Scientist: The target is a bacterial carboxypeptidase regulatory-like domain-containing protein: MRIFSLLVVLLLASFGCDSGPKLYDISGKVSFDGVPVAKGDITLRPEKTSTAPQGAMIKDGSFQMKANEGKYKVEIISTRLVPGKKGPMGEDAIEEFIPEKYNTKTTLSAEVKTTGKNELLFELTSKK

The starting minibinder is: DEEEEFKEIMEEFEEEFEEMEKKKERFEKKGKLKKKWEEAYKQFKDLYEEVIEMWKKGYPIFRLKRKKERFINALRKFLENN

Predicted structure:
């Protein structure tokens, strides 16, 4: 099991200037089939590999975060209870319900600008 | 920093797994609980690997913490009730 810890250390060597680029405020809204996403996660994954992914929790259809300027691919997820199902330890079962085209195979993008407001809107749908 | 937080997440998974392993014989003595233990063990392995994959994909650390907290809370209640 400690082999995995060594892998983590190797992956992290590429980050780290304290005097790094300025962070800009970002706010936004997320809905799914017209309904605000009550609880979820949004991740902004840089198209350039020189900066780390940034993210925030979505609450009541809104999120706020900070990120460097630039272009990003956007990944959005949310979960819900699966009525009447339990996991092996007796816990409530949950499922991810946001389609893969908005996360693992995302077609969403955003740009964080140095001027003006960075206000994003994601109106997601279950339709193909 | 997120590197140190990830290391702590994985250490907590390993510590809880060790506690689970120490109680394995108790579950084997209780027959029907052995199957529940085996199912919980599989869930642990699946989540452990999932958290590692999320880290490799660069997901923010708070998502990994959520996975860890949900599992560990469920595991602790399971062990307390059995």
């Amino acid at each position: 099991m400690r082999i995995f810890s060594l892998l983590v250390v190797l992956l992290l060597a590429s980050f780290g200037c304290d005097s790094g680029p300025k962070l800009y405020d970002i706010s936004g809204k997320v809905s799914f089939d017209g309904v605000p996403v009550a609880k979820g996660d949004i991740t902004l994954r840089p198209e350039k590999t020189s900066t780390a992914p940034q993210g925030a929790m979505i609450k009541d259809g809104s999120f706020q975060m900070k990120a460097n300027e630039g272009k990003y691919k956007v990944e959005i997820i949310s979960t819900r209870l699966v009525p009447g199902k339990k996991g092996p330890m007796g816990e409530d079962a949950i499922e991810e319900f946001i389609p893969e085209k908005y996360n693992t195979k995302t077609t969403l993008s955003a740009e964080v600008k140095t001027t003006g407001k960075n206000e994003l809107l994601f109106e997601l749908t279950s339709k193909k | 920093d997120e590197e140190e937080e990830f290391k702590e997440i994985m250490e907590e998974f390993e510590e809880e797994f060790e506690e689970m392993e120490k109680k394995k014989e108790r579950f084997e003595k209780k027959g029907k609980l052995k199957k529940k233990w085996e199912e919980a063990y599989k869930q642990f392995k699946d989540l452990y690997e999932e958290v590692i994959e999320m880290w490799k994909k660069g997901y923010p650390i708070f998502r990994l913490k959520r996975k860890k907290e949900r599992f560990i809370n469920a595991l602790r209640k399971f062990l307390e009730n059995n």

Where do they meet?

Colleague: Binder helix 3 and the loop before it lie across target strands bearing D41, T43, G55 to M57, E75 and I94. Helices 2 and 3 also meet a target loop containing P88, M89 and E91. All structures and binding outcomes here are computed, not measured.

Scientist: The starting design is our reference. Its F78, in helix 3, packs against target M89. What does F78Q do?

Colleague: Predicted affinity falls, and no reliable pose emerges. A polar amide is probably a poor substitute for an aromatic ring against methionine.

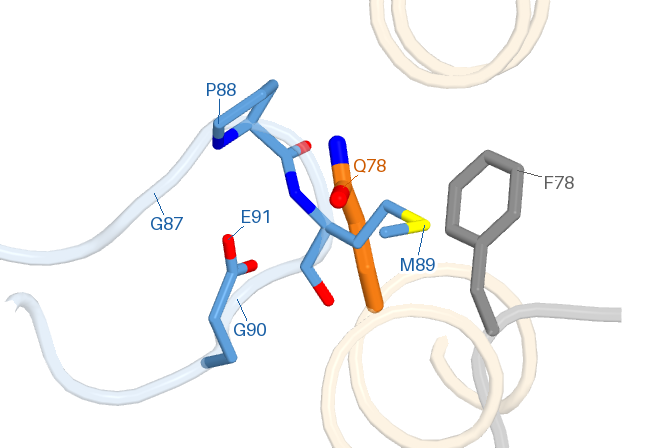
F78Q near target P88, M89 and E91, with the old side chain gray, the new one orange and target residues blue. Dashes in these pictures mark polar contacts in a single prediction; the text counts only contacts that most of the models share.

Scientist: In the binder's loop, Y59 packs and hydrogen-bonds with target E75, and P60 rests on T43. What about Y59W/P60V/F78D?

Colleague: It underperforms in silico, with no dependable placement. It removes a hydroxyl, relaxes the loop and puts a charge where F78 meets M89. Any of these could be responsible.

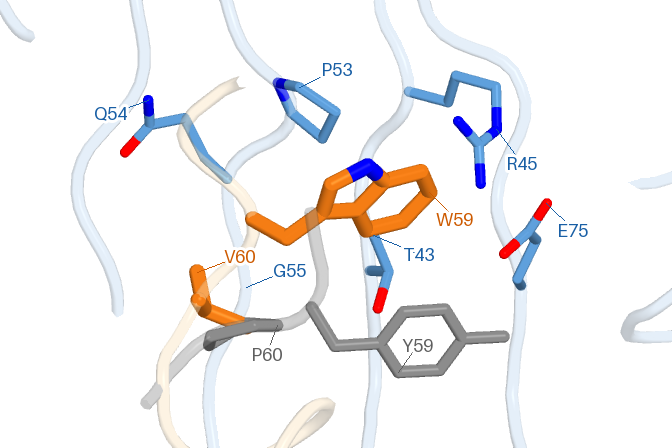
Y59W and P60V with target T43, R45 and E75.

Scientist: Y48R/P60E/F62W changes that proline again, along with helix 2's Y48, on target M1, and helix 3's F62, on D41 and G55 to M57.

Colleague: That is expected to be a weaker binder, and its pose is uncertain. Two new charges and a larger ring arrive together, so their effects can't be separated.

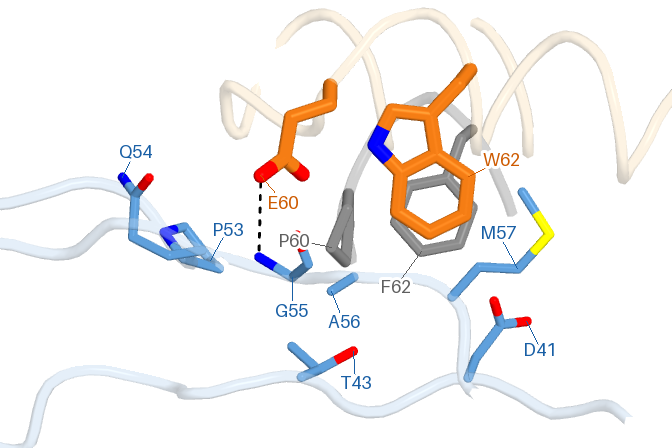
F62W and P60E with target D41, T43 and G55 to M57.

Scientist: Binder A40, in helix 2, touches target M89. How does A40G fare?

Colleague: It is expected to hurt, and the complex can't be modelled with confidence. Glycine removes the contacting methyl group and tends to destabilize helices, and both may matter.

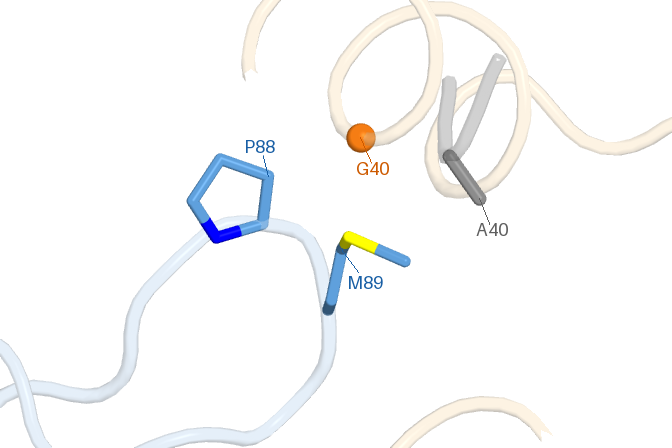
A40G beside target P88 and M89.

Scientist: The next step is F6M, in helix 1, where the phenylalanine packs on target V8.

Colleague: Predicted affinity is about level, so the reference stays. M6 has no persistent target contact. Elsewhere, binder R66 gains M57, R70 hydrogen-bonds to the D92 backbone, and R63 loses I77. The V8 contact appears dispensable.

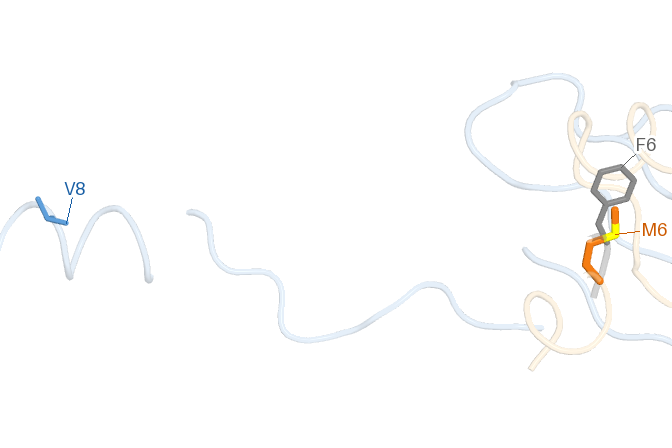
F6M with target V8.

Scientist: And E14Q/Q43N/W55L? Binder E14 grazes target M1, Q43 brushes P88, M89 and E91, and W55 packs on L12.

Colleague: This one underperforms in silico and has no trustworthy pose. Shortening residue 43 or losing the tryptophan's bulk could cost packing, but neither is isolated.

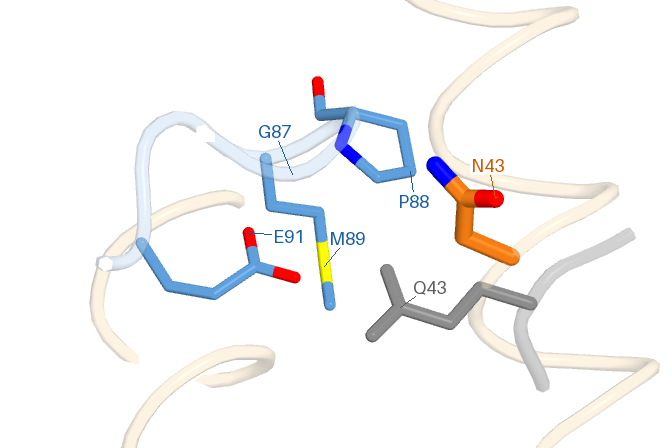
Q43N near target P88, M89 and E91.

Scientist: In helix 3, R63 lies against target D41 and I77, and A74 against E91. What if both change along with F62, as F62T/R63N/A74T?

Colleague: The prediction hardly moves, and the reference is unchanged. The pose shifts: T62 has no lasting contact, N63 only skims D41 and T43, and T74 packs on M89 and E91. Binder R66 also reaches M57, so new contacts may offset the lost ones.

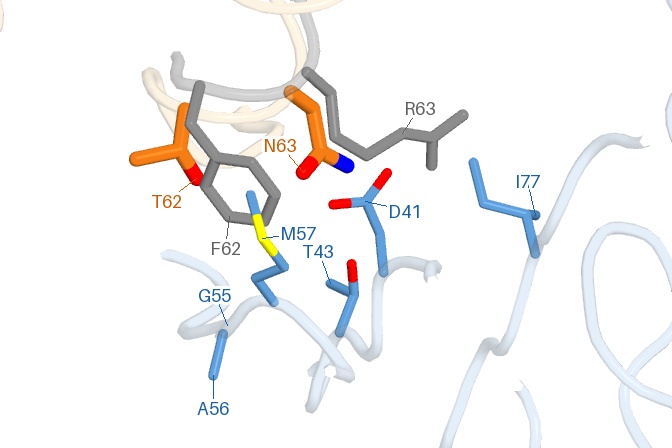
R63N and F62T with target D41, T43, M57 and I77.

Scientist: What about R63M alone, replacing that arginine on D41 and I77?

Colleague: Predicted affinity rises sharply, and this becomes the reference. M63 packs on target D41 and G55 in a shifted pose. Binder Y59 adds packing on T43 and a hydrogen bond to R45, while F62 gives up D41 and M57. The arginine has no salt bridge there to lose, and a flexible, uncharged side chain plausibly settles better against the strands.

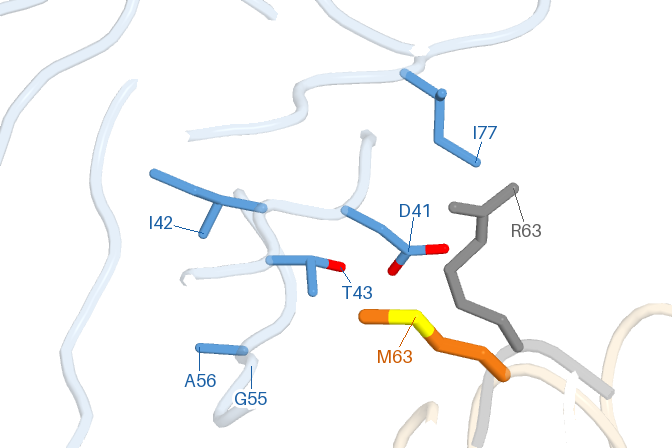
R63M with target D41, T43, G55 and I77.

Scientist: From that reference, consider K36G/R70S/F78W. Helix 2's K36 grazes target P88, helix 3's R70 lies on I94, and F78 still meets M89.

Colleague: It is expected to be a much weaker binder, with no convincing pose. Glycine may loosen the helix, serine may fall short of I94, and tryptophan may crowd M89.

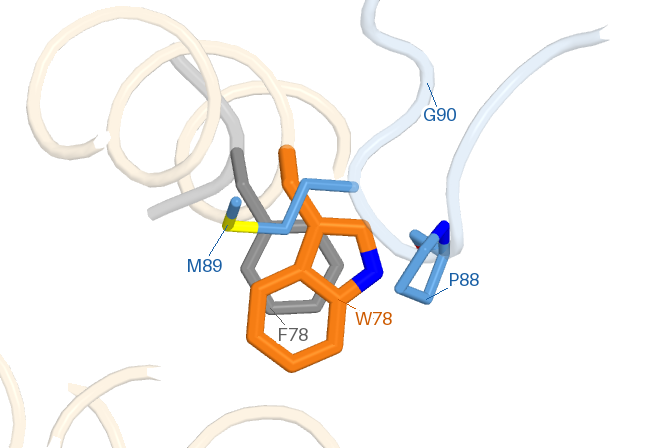
F78W near target P88, M89 and G90.

Scientist: Binder E39, in helix 2, packs on target P88. Does E39Q matter?

Colleague: It is expected to hurt. Q39 still packs on P88, so the contacts don't explain the loss.

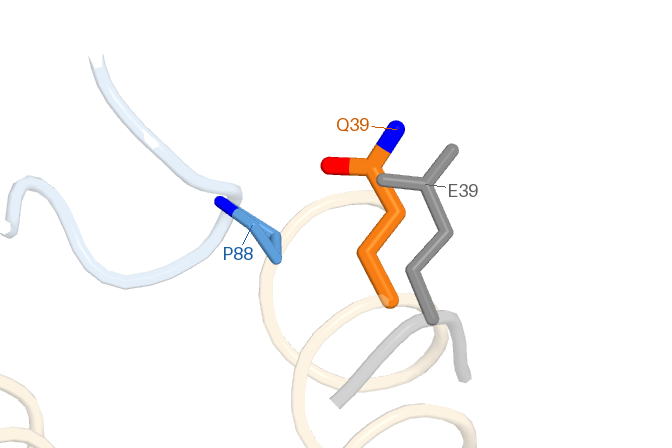
E39Q beside target P88.

Scientist: And F78L, which puts another hydrophobic residue where the ring meets M89?

Colleague: Predicted affinity falls steeply, and the binder has no well-defined placement. Hydrophobicity alone seems insufficient. Together with F78Q, this suggests that the flat ring matters, and aromatic rings often pair well with methionine sulfur.

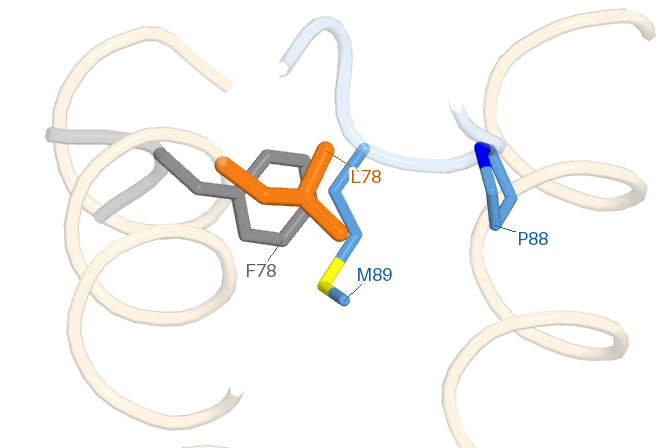
F78L with target P88 and M89.

Scientist: E39V/R66K/F78R changes the binder's contacts with P88 and M89, plus helix 3's R66, which forms a salt bridge with target D41.

Colleague: It underperforms badly in silico, leaving the pose unresolved. Losing F78 is a reasonable suspect, given the single replacements there, but this step can't judge the other two.

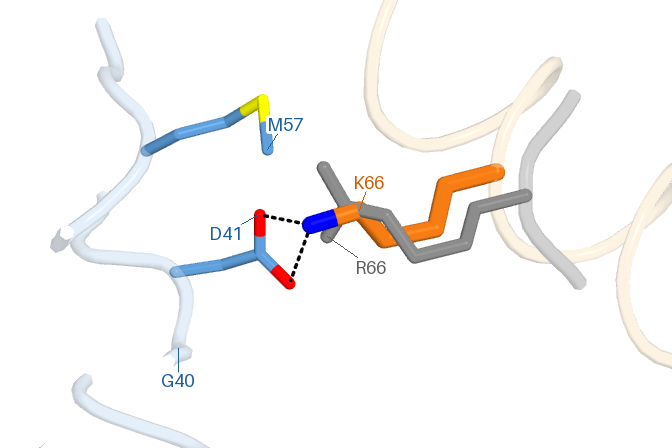
R66K with target G40, D41 and M57.

Scientist: K36E reverses the charge of a binder residue that only brushes target P88. What happens?

Colleague: Predicted affinity drops a long way, although E36 brushes P88 just as lightly. The contacts give no explanation. Repulsion from the loop's acidic E91 and D92 is only a possibility.

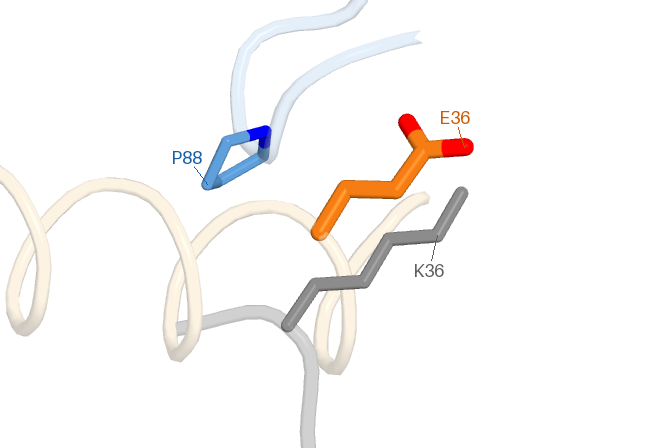
K36E near target P88.

Scientist: Binder Y59 now packs on target T43 and E75 and hydrogen-bonds to R45 and E75. How does Y59W/F78E do, with F78 again taken off M89?

Colleague: It is expected to be a far weaker binder, and no pose is credible. Tryptophan lacks tyrosine's hydroxyl, which can both donate and accept hydrogen bonds, but losing F78 could suffice to explain this.

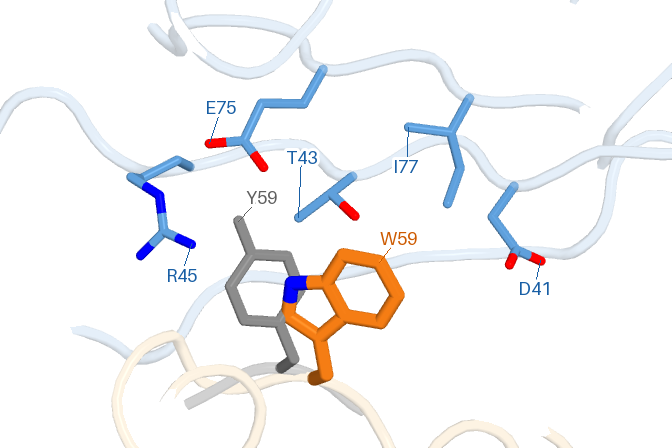
Y59W with target T43, R45 and E75.

Scientist: Then F62W/R70K/L75A, all in helix 3. F62 covers target G55 and A56, R70 contacts I94, and L75 contacts M89.

Colleague: The combination is expected to hurt greatly, and the docking is unreliable. Tryptophan may be too bulky over those small target residues, though no replacement here stands alone.

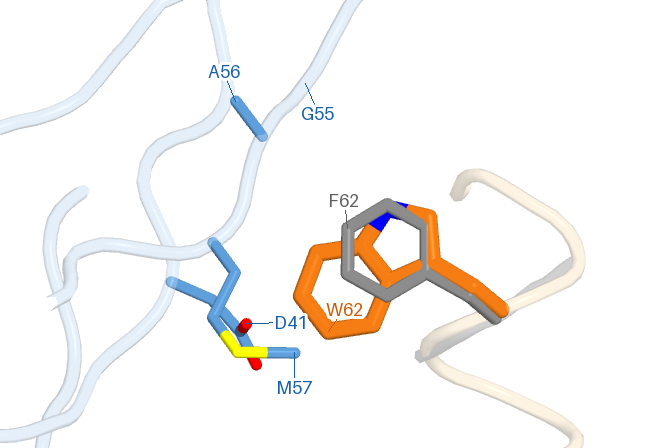
F62W with target D41, G55, A56 and M57.

Scientist: G58, in the binder's loop, lightly touches target P53. What does G58Y do?

Colleague: Predicted affinity falls heavily, without a clear pose. Glycine allows backbone angles that tyrosine disfavors, so the replacement may distort the loop carrying Y59, or simply not fit.

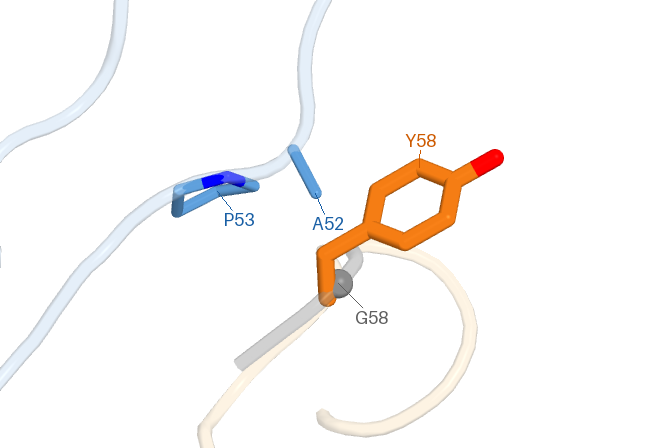
G58Y near target A52 and P53.

Scientist: Binder Q43, in helix 2, now packs on target P88, and F71, in helix 3, on M89. What about Q43H/F71N?

Colleague: It outperforms the reference in silico and takes its place. H43 packs on both P88 and M89, while N71 hardly reaches M89. Binder E39 leaves P88, and E50 comes near target E96, a like charge. The histidine ring may take over some packing on M89, but the credit belongs to the pair.

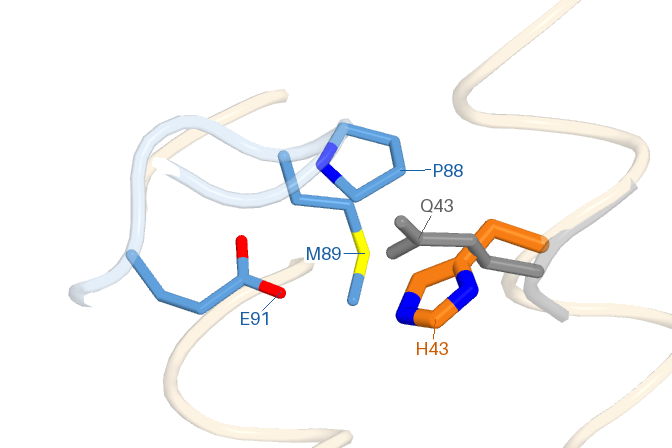
Q43H with target P88, M89 and E91.

Scientist: On that reference, take E19K/R66K/L75A. E19, in helix 1, has no regular target contact, R66 pairs with D41, and L75 packs on M89.

Colleague: Predicted affinity rises, and all three are kept. K19 still has no steady partner, K66 preserves the salt bridge, and A75 only grazes M89. Binder F62 regains M57. The contacts don't show which replacement helps, but R66K and L75A are evidently tolerated here, despite appearing in earlier losing combinations.

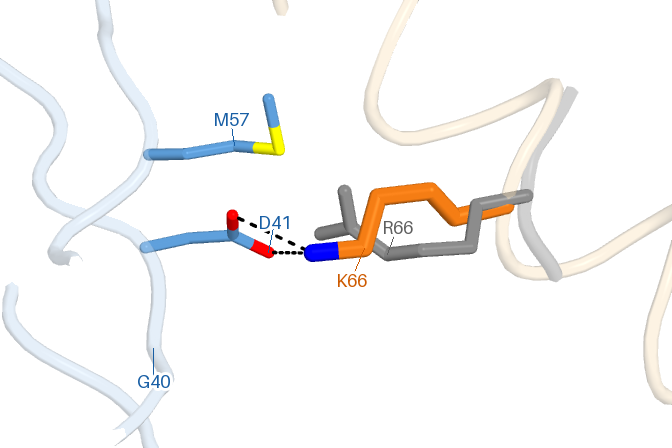
R66K with target G40, D41 and M57.

Scientist: Which design comes out best overall?

Colleague: That one, carrying E19K/Q43H/R63M/R66K/F71N/L75A. It is expected to be a much stronger binder than the start, and its interface is confidently modelled: DEEEEFKEIMEEFEEEFEKMEKKKERFEKKGKLKKKWEEAYKHFKDLYEEVIEMWKKGYPIFMLKKKKERNINAARKFLENN

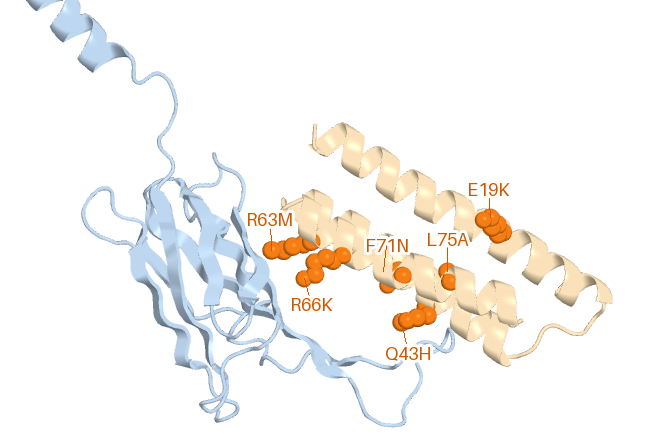
The whole final complex, with the target pale blue, the binder pale orange and side chains that differ from the start as orange spheres.

Scientist: So what does this target want from a binder?

Colleague: The predictions favor close packing around target M89 and P88. Binder F78 is the clearest requirement, joined on M89 by H43, F44 and A74, while 71 and 75 can be smaller in the combinations seen.

On the strands, they favor uncharged methionine at 63, against target D41, with a positive residue at 66 supplying the salt bridge. The final model also has Y59 hydrogen-bonding to R45 and E75, P60 on Q54, F62 over G55 to M57, and a backbone hydrogen bond from K57 to R45. Binder K67 pairs with target E96, and R70 meets I94 and the D92 backbone. These are modelled contacts, not individually established requirements.

The predictions argue against replacing F78, even with leucine, and against glycine at 40, tyrosine at 58, glutamate at 36 and, with E39 on P88, glutamine at 39. Positions 36 and 58 show that even a light contact can go with a large predicted loss.